The target is a carboxymuconolactone decarboxylase-like domain-containing protein from the Terrabacteria group. Its site is largely helical, with nonpolar side chains bordered by glutamates.

Target sequence: MTTQAPERTLGAIAHGDAPVFEEIVQMHLDTLERSGLDERTYHLVRLAALVAVDSAPASYLMNLAAAQEAGLTAADAQGVTTAIAPIVGSARVVSAAGNVLRALGLDEILNENPE

Starting design, a 92-residue minibinder: SVTAQDVIEAGREAAENYDDELVRRAIRVAREFLRRIERDLDDEFNRRAARRMRILLFQIRMFLREGGPESEIFIRAIIRVLVRLLERVRRR

The predicted pose of the binder on its target:
């Protein structure tokens, strides 16, 4: 297998011509079935992992679309962050909160601070 | 009525000539086709295809809202996956 040089791979990414991203998108569609987990457990575990590794916003968007489709709620997200806060630290949880809400399509909450 | 081919064409156009309005048009076309499939679900292939379409369309919508050059890259990739899915649906 001949892999492209890093600078050419980065150039392809910049032009939106990056087959590797298509593979990643496809993998996200397939992983639930291969995990053997029930769907709710699957999404809670993945949310915990995203927060724990301090994921970039794009990673939340990519990974949590299936969770939104499955009906994961703000309460579910709160439960996960509460559960892992003693492990990952409260700063990590605070950093993640906005990204989680945006990725689940629940970010109207971020704008609901009345005076 | 909207066909799988209509989605494929709208998706390819949006991915090739990227523009927010072309992406939104591709979403609208795909959602109309999805509504048709959801009325005629009769086997696992069609049910899985519909679920995958819903996920892909949600991803596109969220990246559009996020914006920026990184979002464009992901949107193009997601649309190409959607097009490949619809090519399989068309072949059925």
């Amino acid at each position: 297998m001949t892999t492209q040089a890093p600078e050419r791979t980065l150039g392809a990414i910049a032009h939106g011509d990056a087959p590797v991203f298509e593979e990643i998108v496809q993998m996200h569609l397939d992983t639930l079935e291969r995990s053997g987990l029930d769907e709710r457990t699957y999404h809670l575990v993945r949310l915990a992992a995203l927060v724990a590794v301090d994921s970039a916003p794009a990673s939340y968007l990519m990974n949590l679309a299936a969770a939104q489709e499955a009906g994961l709620t703000a309460a579910d997200a709160q439960g996960v962050t509460t559960a892992i806060a003693p492990i990952v630290g409260s700063a990590r949880v605070v950093s993640a909160a906005g990204n989680v809400l945006r990725a689940l399509g629940l970010d109207e909450i971020l704008n609901e601070n009345p005076e | 009525s909207v066909t799988a081919q209509d989605v494929i064409e709208a998706g390819r156009e949006a991915a090739e000539n990227y523009d927010d309005e072309l992406v939104r048009r591709a979403i609208r076309v795909a959602r109309e086709f999805l509504r048709r499939i959801e009325r005629d679900l009769d086997d696992e292939f069609n049910r899985r295809a519909a679920r995958r379409m819903r996920i892909l369309l949600f991803q596109i919508r969220m990246f559009l809202r996020e914006g920026g050059p990184e979002s464009e890259i992901f949107i193009r990739a997601i649309i190409r996956v959607l097009v490949r899915l619809l090519e399989r649906v068309r072949r059925r």

The binder meets the site with helices 3 and 4. Each variant is made from, and compared with, the best design so far, called the parent. All structures and effects on binding are computational predictions, not measurements.

The first variant, R76T, replaces a helix 4 arginine that has no stable contact with the target. It scores about level with the parent, which is retained. The threonine also finds no lasting partner, suggesting that this side chain matters little, although binder I73 now touches target G16.

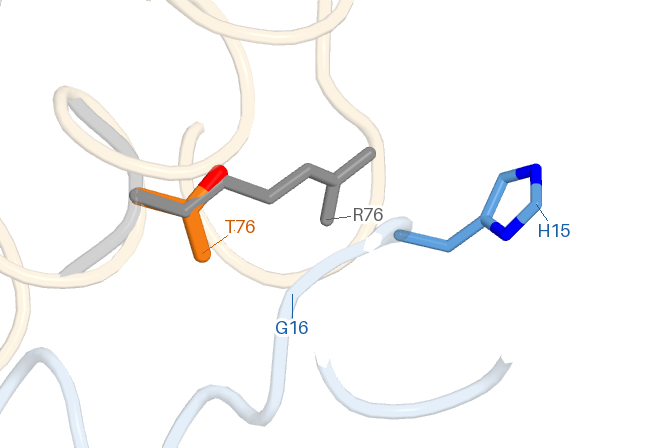
R76T near target H15 and G16, with the old side chain in gray, the new one in orange and target residues in blue. Here and below, any dashes link polar atoms that lie close in one sampled model; the text goes by what most predictions agree on, which may be fewer bonds.

F63L exchanges a helix 3 phenylalanine that rests against target A58, L61 and M62. Predicted binding is essentially unchanged, and the parent stays. Leucine keeps target A58 and L61 but no longer reaches target M62, so a smaller hydrophobic group appears adequate here.

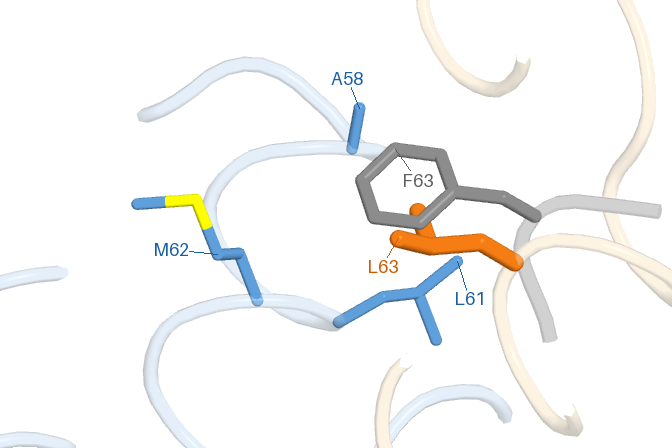
F63L beside target A58, L61 and M62.

Q59F/M62L alters helix 3, where binder Q59 hydrogen-bonds to the backbone of target M62 and touches target A65, and binder M62 lies against target L61. The pair is predicted to bind worse and is dropped. The binder can no longer be placed reliably. Phenylalanine cannot form the glutamine's hydrogen bond, but either swap could be responsible.

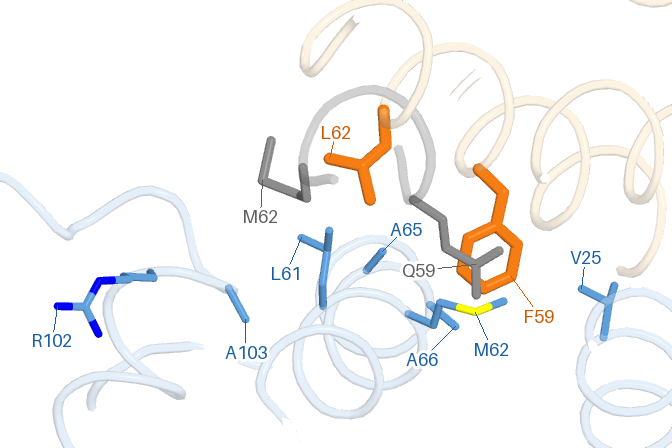
Q59F/M62L among target residues including L61, M62 and A65.

F63L/V81A combines the earlier swap beside target A58, L61 and M62 with a change to the helix 4 valine that contacts target E22 and V25. This variant scores below the parent, and its position on the target is uncertain. Since F63L alone is neutral, the cost probably comes from shortening binder residue 81, by itself or together with the leucine.

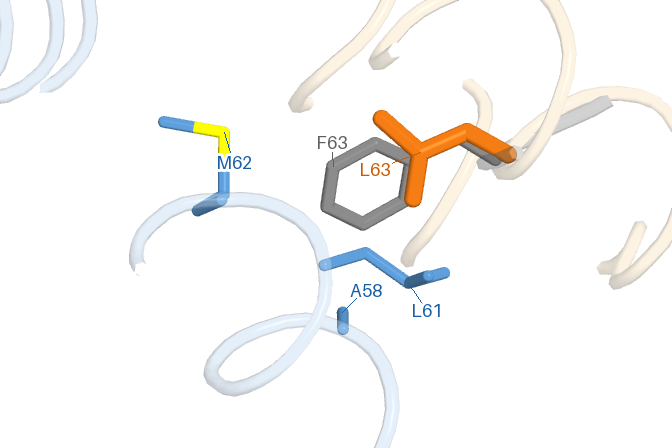
The F63L swap of F63L/V81A, with target A58, L61 and M62.

Q59I changes only the glutamine that bonds to the backbone of target M62 and contacts target A65. The predicted effect is negative, and no dependable binding geometry emerges. Like phenylalanine, isoleucine has no polar side-chain group, which supports the inference that this hydrogen bond helps locate helix 3.

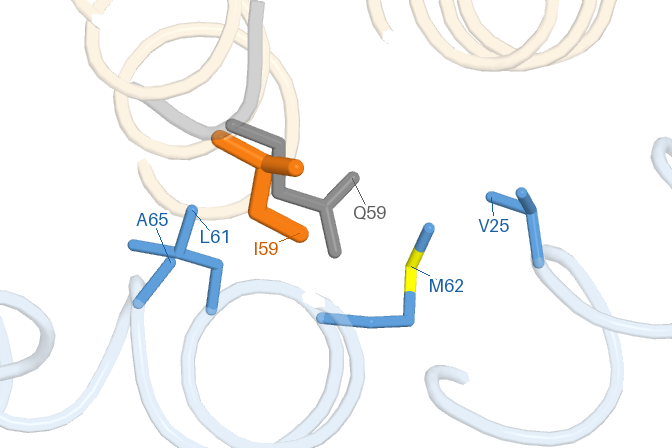
Q59I with target V25, L61, M62 and A65.

V81R puts arginine in place of the valine next to target E22 and V25. It scores above the parent and takes its place. The arginine keeps contact with target V25 and both touches and hydrogen-bonds to target Q26. Its flexible stem plausibly stands in for valine while its tip adds a polar interaction, offsetting some packing lost elsewhere.

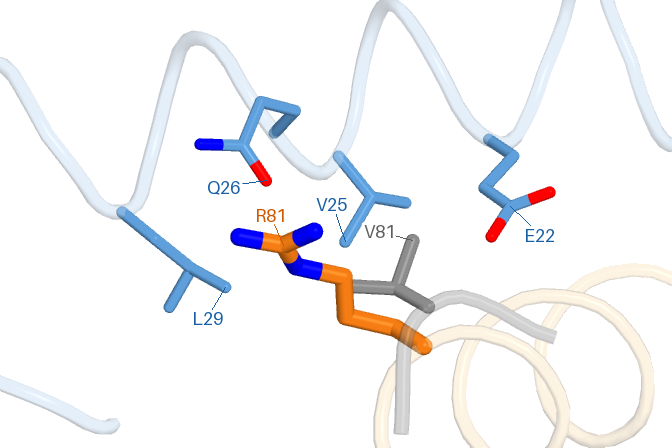
V81R with target E22, V25, Q26 and L29.

F58V replaces a helix 3 ring that, in this parent, contacts target A65, Q68, A103 and G105. The variant is predicted to bind worse and is set aside. Valine retains only target A65, and binder I55 loses its contact with that residue. The swap seems to give up the ring's packing without enough in return.

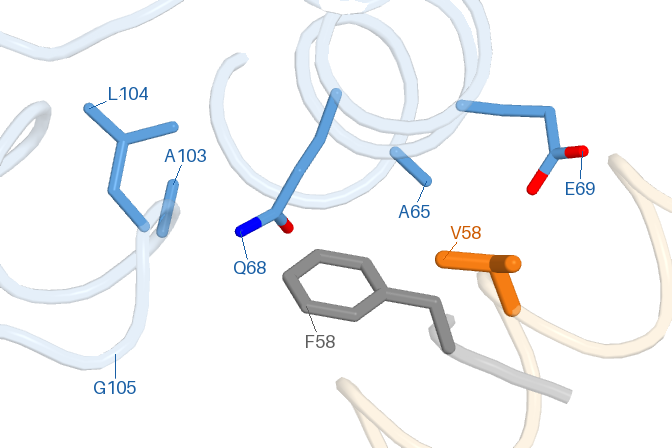
F58V with target residues including A65, Q68, A103 and G105.

F74I exchanges the helix 4 phenylalanine that sits among target F21, A58 and M62. It scores far below the parent, and the modelled complex is too uncertain to assign new contacts. A shorter, branched side chain probably cannot span this nonpolar patch as the flat ring does, so hydrophobicity alone appears insufficient here.

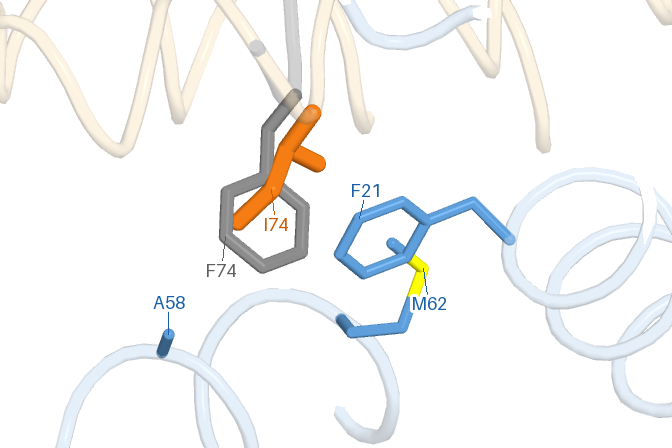
F74I with target F21, A58 and M62.

R52H/R81V changes a helix 3 arginine that forms a salt bridge with target D30, and returns binder residue 81, now against target V25 and Q26, to valine. The predicted effect is positive, making this the new parent. Histidine lies against target L29 and E33 and hydrogen-bonds to the latter, while valine again meets target E22 and V25. Binder R48 and R51 also gain interactions with target E33, as binder R54 and I55 release target E69. This design differs from the start only by R52H, so its advantage over the start belongs to the histidine, perhaps through a closer fit around target E33.

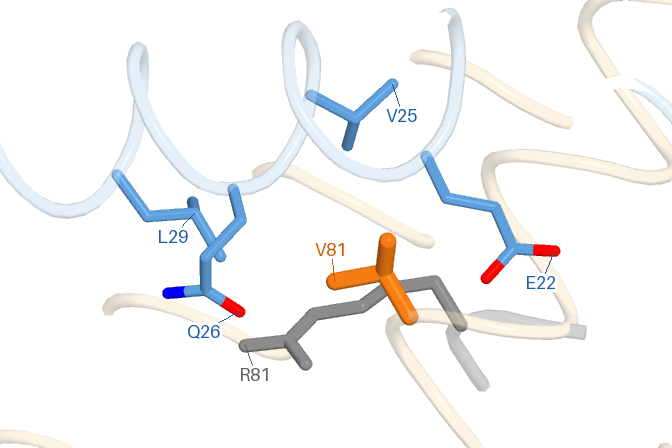
The R81V swap of R52H/R81V, with target E22, V25, Q26 and L29.

F74N/R76A makes two swaps in helix 4, where the phenylalanine now contacts target A58 and M62 and the arginine touches target G16. The variant is predicted to bind worse and is not kept. Asparagine reaches only target M62, alanine has no lasting partner, and binder H52 loses its hydrogen bond to target E33. The earlier single swaps at these positions make loss of the ring the likelier cause, although this pair does not separate the two effects.

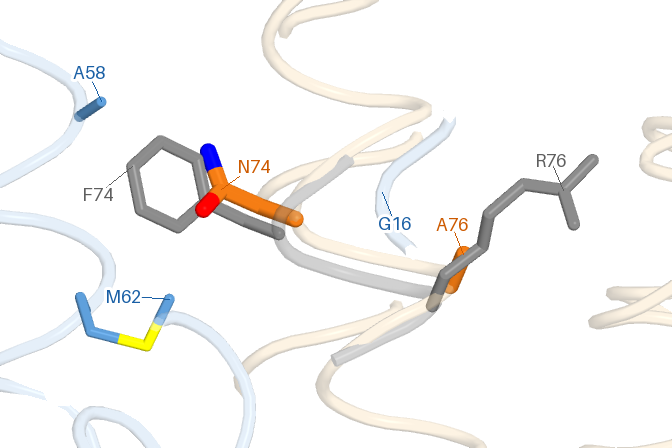
F74N/R76A with target G16, A58 and M62.

I73N places a polar side chain where a helix 4 isoleucine rests on target F21. It scores below the parent. The asparagine hydrogen-bonds to the backbone of target H15 and touches target G16, but leaves target F21. The new polar bond apparently does not repay the loss of nonpolar packing against that ring.

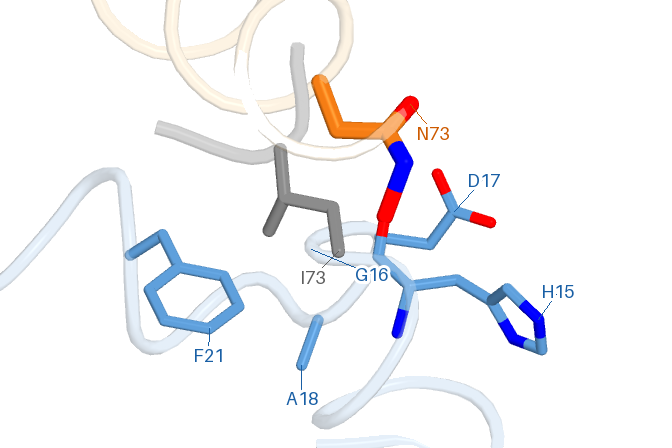
I73N with target residues including H15, G16 and F21.

H52K replaces the histidine that lies against target L29 and E33 and hydrogen-bonds to the glutamate. Here the predicted effect is negative, and histidine stays. Lysine keeps target L29 but forms a salt bridge with target D30, much as the original arginine does. Both long, positively charged side chains thus pair with the aspartate, suggesting that a compact ring directed at target E33 suits this position better.

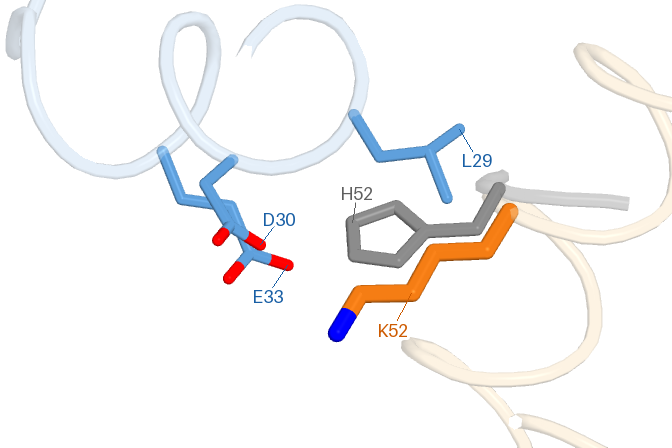
H52K with target L29, D30 and E33.

F58A cuts back to a methyl group the helix 3 phenylalanine, which in this parent contacts target A65 and A66. The variant is predicted to bind far better and becomes the parent. Alanine touches target A65 and E69, binder R61 gains a salt bridge with target E69, and binder M62 reaches target A65 and A103, although binder R65 loses its salt bridge with target D107. Removing the ring may let helix 3 settle closer to the target. Valine may have been too bulky or too poor a helix former to do the same, but it was tried in a different parent, so the comparison is indirect.

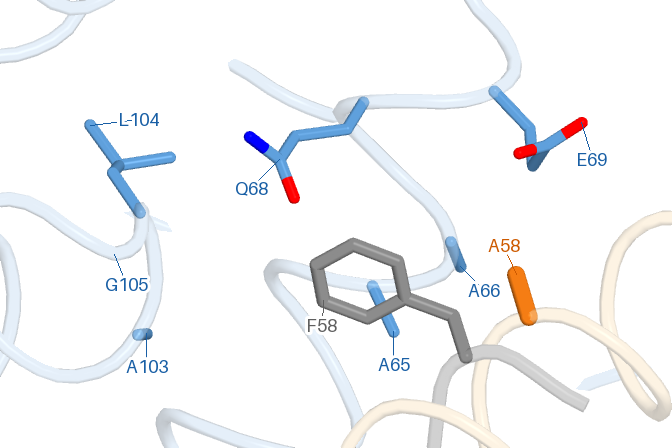
F58A with target residues including A65, A66, E69 and A103.

E66Q removes the charge from a helix 3 glutamate that leans on target L61. Predicted binding stays about the same, and the parent is retained. Glutamine keeps that contact, while binder R65 loses a hydrogen bond to the backbone of target R102. The charge seems dispensable, as might be expected beside a leucine.

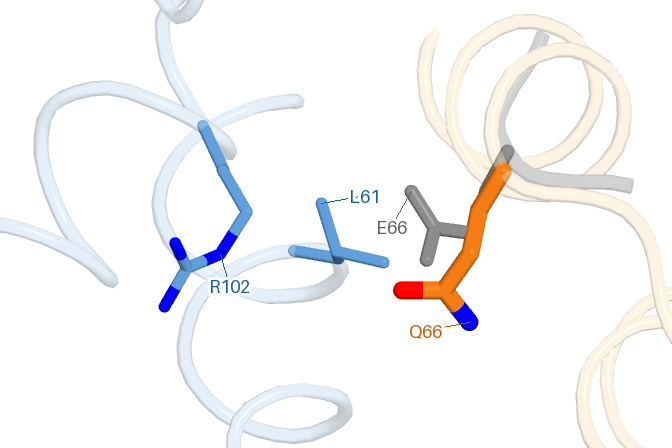
E66Q with target L61 and R102.

R48K/R51K exchanges two helix 3 arginines that both form salt bridges with target E33, the second also touching target L32. The predicted effect is neutral, and the arginines stay. Binder K48 touches target E33 without a salt bridge, while binder K51 keeps target L32 and pairs with both target E33 and E39. Either positively charged residue appears able to serve this acidic edge.

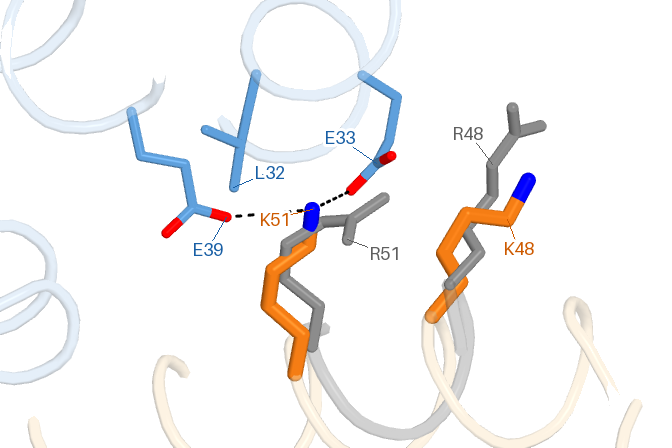
R48K/R51K with target L32, E33 and E39.

I78S puts serine in place of a helix 4 isoleucine that contacts target V25. This variant scores below the parent. Serine only grazes the valine, and binder Q59 loses its hydrogen bond to the backbone of target M62. A small polar group probably leaves this nonpolar spot underfilled, with consequences that extend to helix 3.

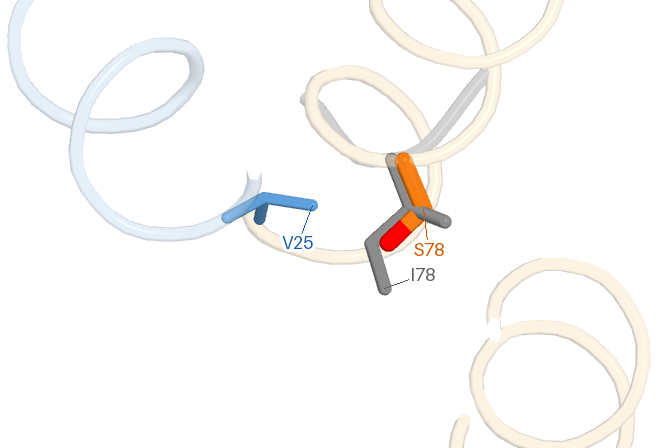
I78S beside target V25.

V81Y introduces an aromatic ring at the valine that meets target E22 and V25. It is predicted to bind far worse and is discarded. Tyrosine contacts target V25, Q26 and L29, but binder H52 loses both its packing and its hydrogen bond with target E33, and binder R48 loses packing there too. The rigid ring may crowd the area around target L29 and displace helix 3, which the flexible arginine tried earlier could avoid.

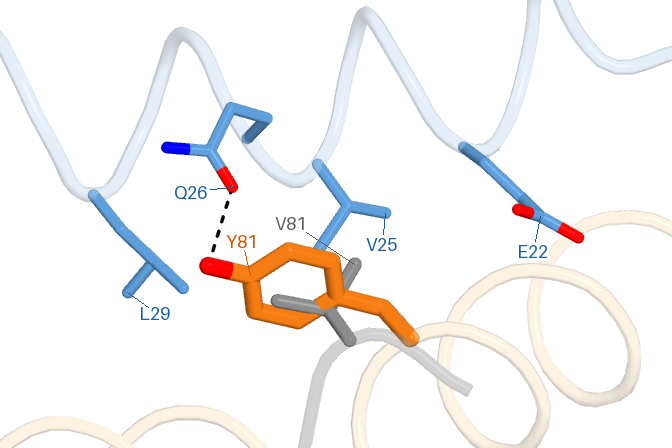
V81Y with target E22, V25, Q26 and L29.

E66P changes the helix 3 glutamate beside target L61 to proline. It scores on a par with the parent, which stays. Proline only brushes the leucine, and binder R65 regains its salt bridge with target D107 as binder R61 loses its own with target E69. Proline usually disturbs a helix, so the tolerance may reflect a position near the end of the helix and the edge of the interface.

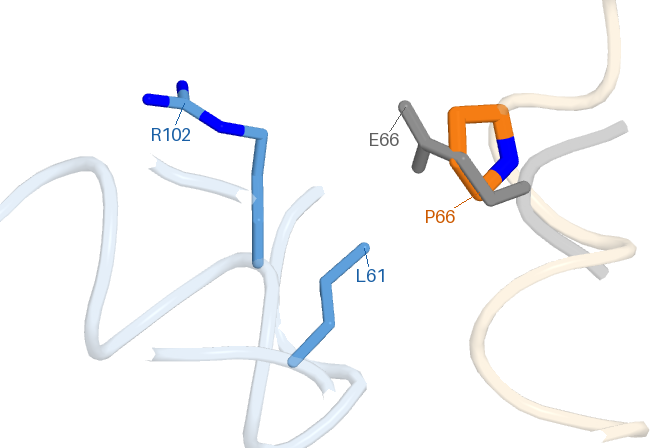
E66P with target L61 and R102.

D40N neutralizes an aspartate in a binder loop that makes no persistent contact with the target. No appreciable change in binding is predicted, and the swap is not carried forward. Asparagine likewise finds no partner, consistent with a position outside the interface.

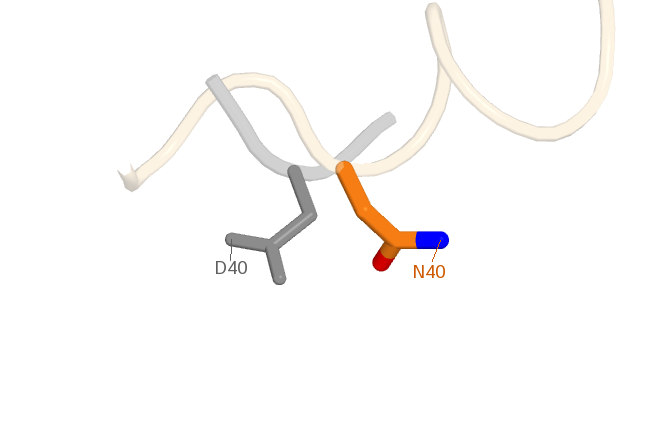
D40N, with no target residue near enough to be shown.

The best design overall is R52H/F58A, which scores far above the start and has a confidently predicted interface.

Final sequence: SVTAQDVIEAGREAAENYDDELVRRAIRVAREFLRRIERDLDDEFNRRAARHMRILLAQIRMFLREGGPESEIFIRAIIRVLVRLLERVRRR

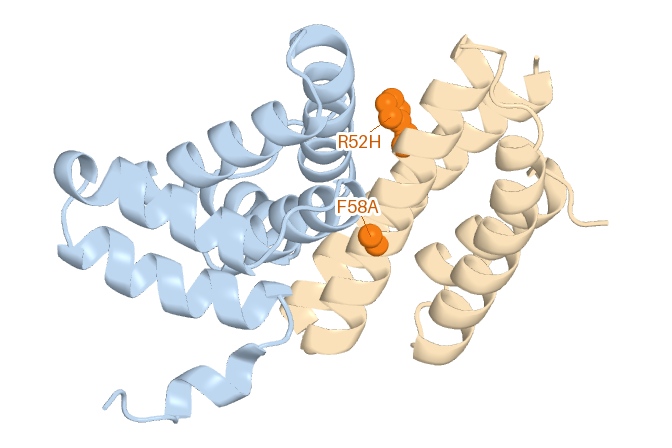
The final complex, with the target in pale blue, the binder in pale orange and the R52H and F58A side chains as orange spheres.

The predictions favor a binder whose helices 3 and 4 cover the nonpolar surface formed by target F21, V25, L29, A58, L61, M62 and A65. On helix 4, they prefer an aromatic ring at binder position 74, hydrophobic side chains at 73 and 78, and a compact valine at 81, where arginine also does well in the starting background. On helix 3, they prefer a histidine at 52 that engages target E33, a glutamine at 59 that bonds to the target backbone and, with the histidine present, an alanine at 58 that seems to let its neighbours reach the target. Binder position 63 accepts phenylalanine or leucine, and positions 48 and 51 accept arginines or lysines facing target E33. Binder positions 40, 66 and 76 appear indifferent to the single swaps tried.

The changes to avoid, by the same predictions, are losing the ring at binder position 74, placing small polar residues at 73 or 78, making 59 hydrophobic, and using lysine at 52, valine at 58, or tyrosine and probably alanine at 81.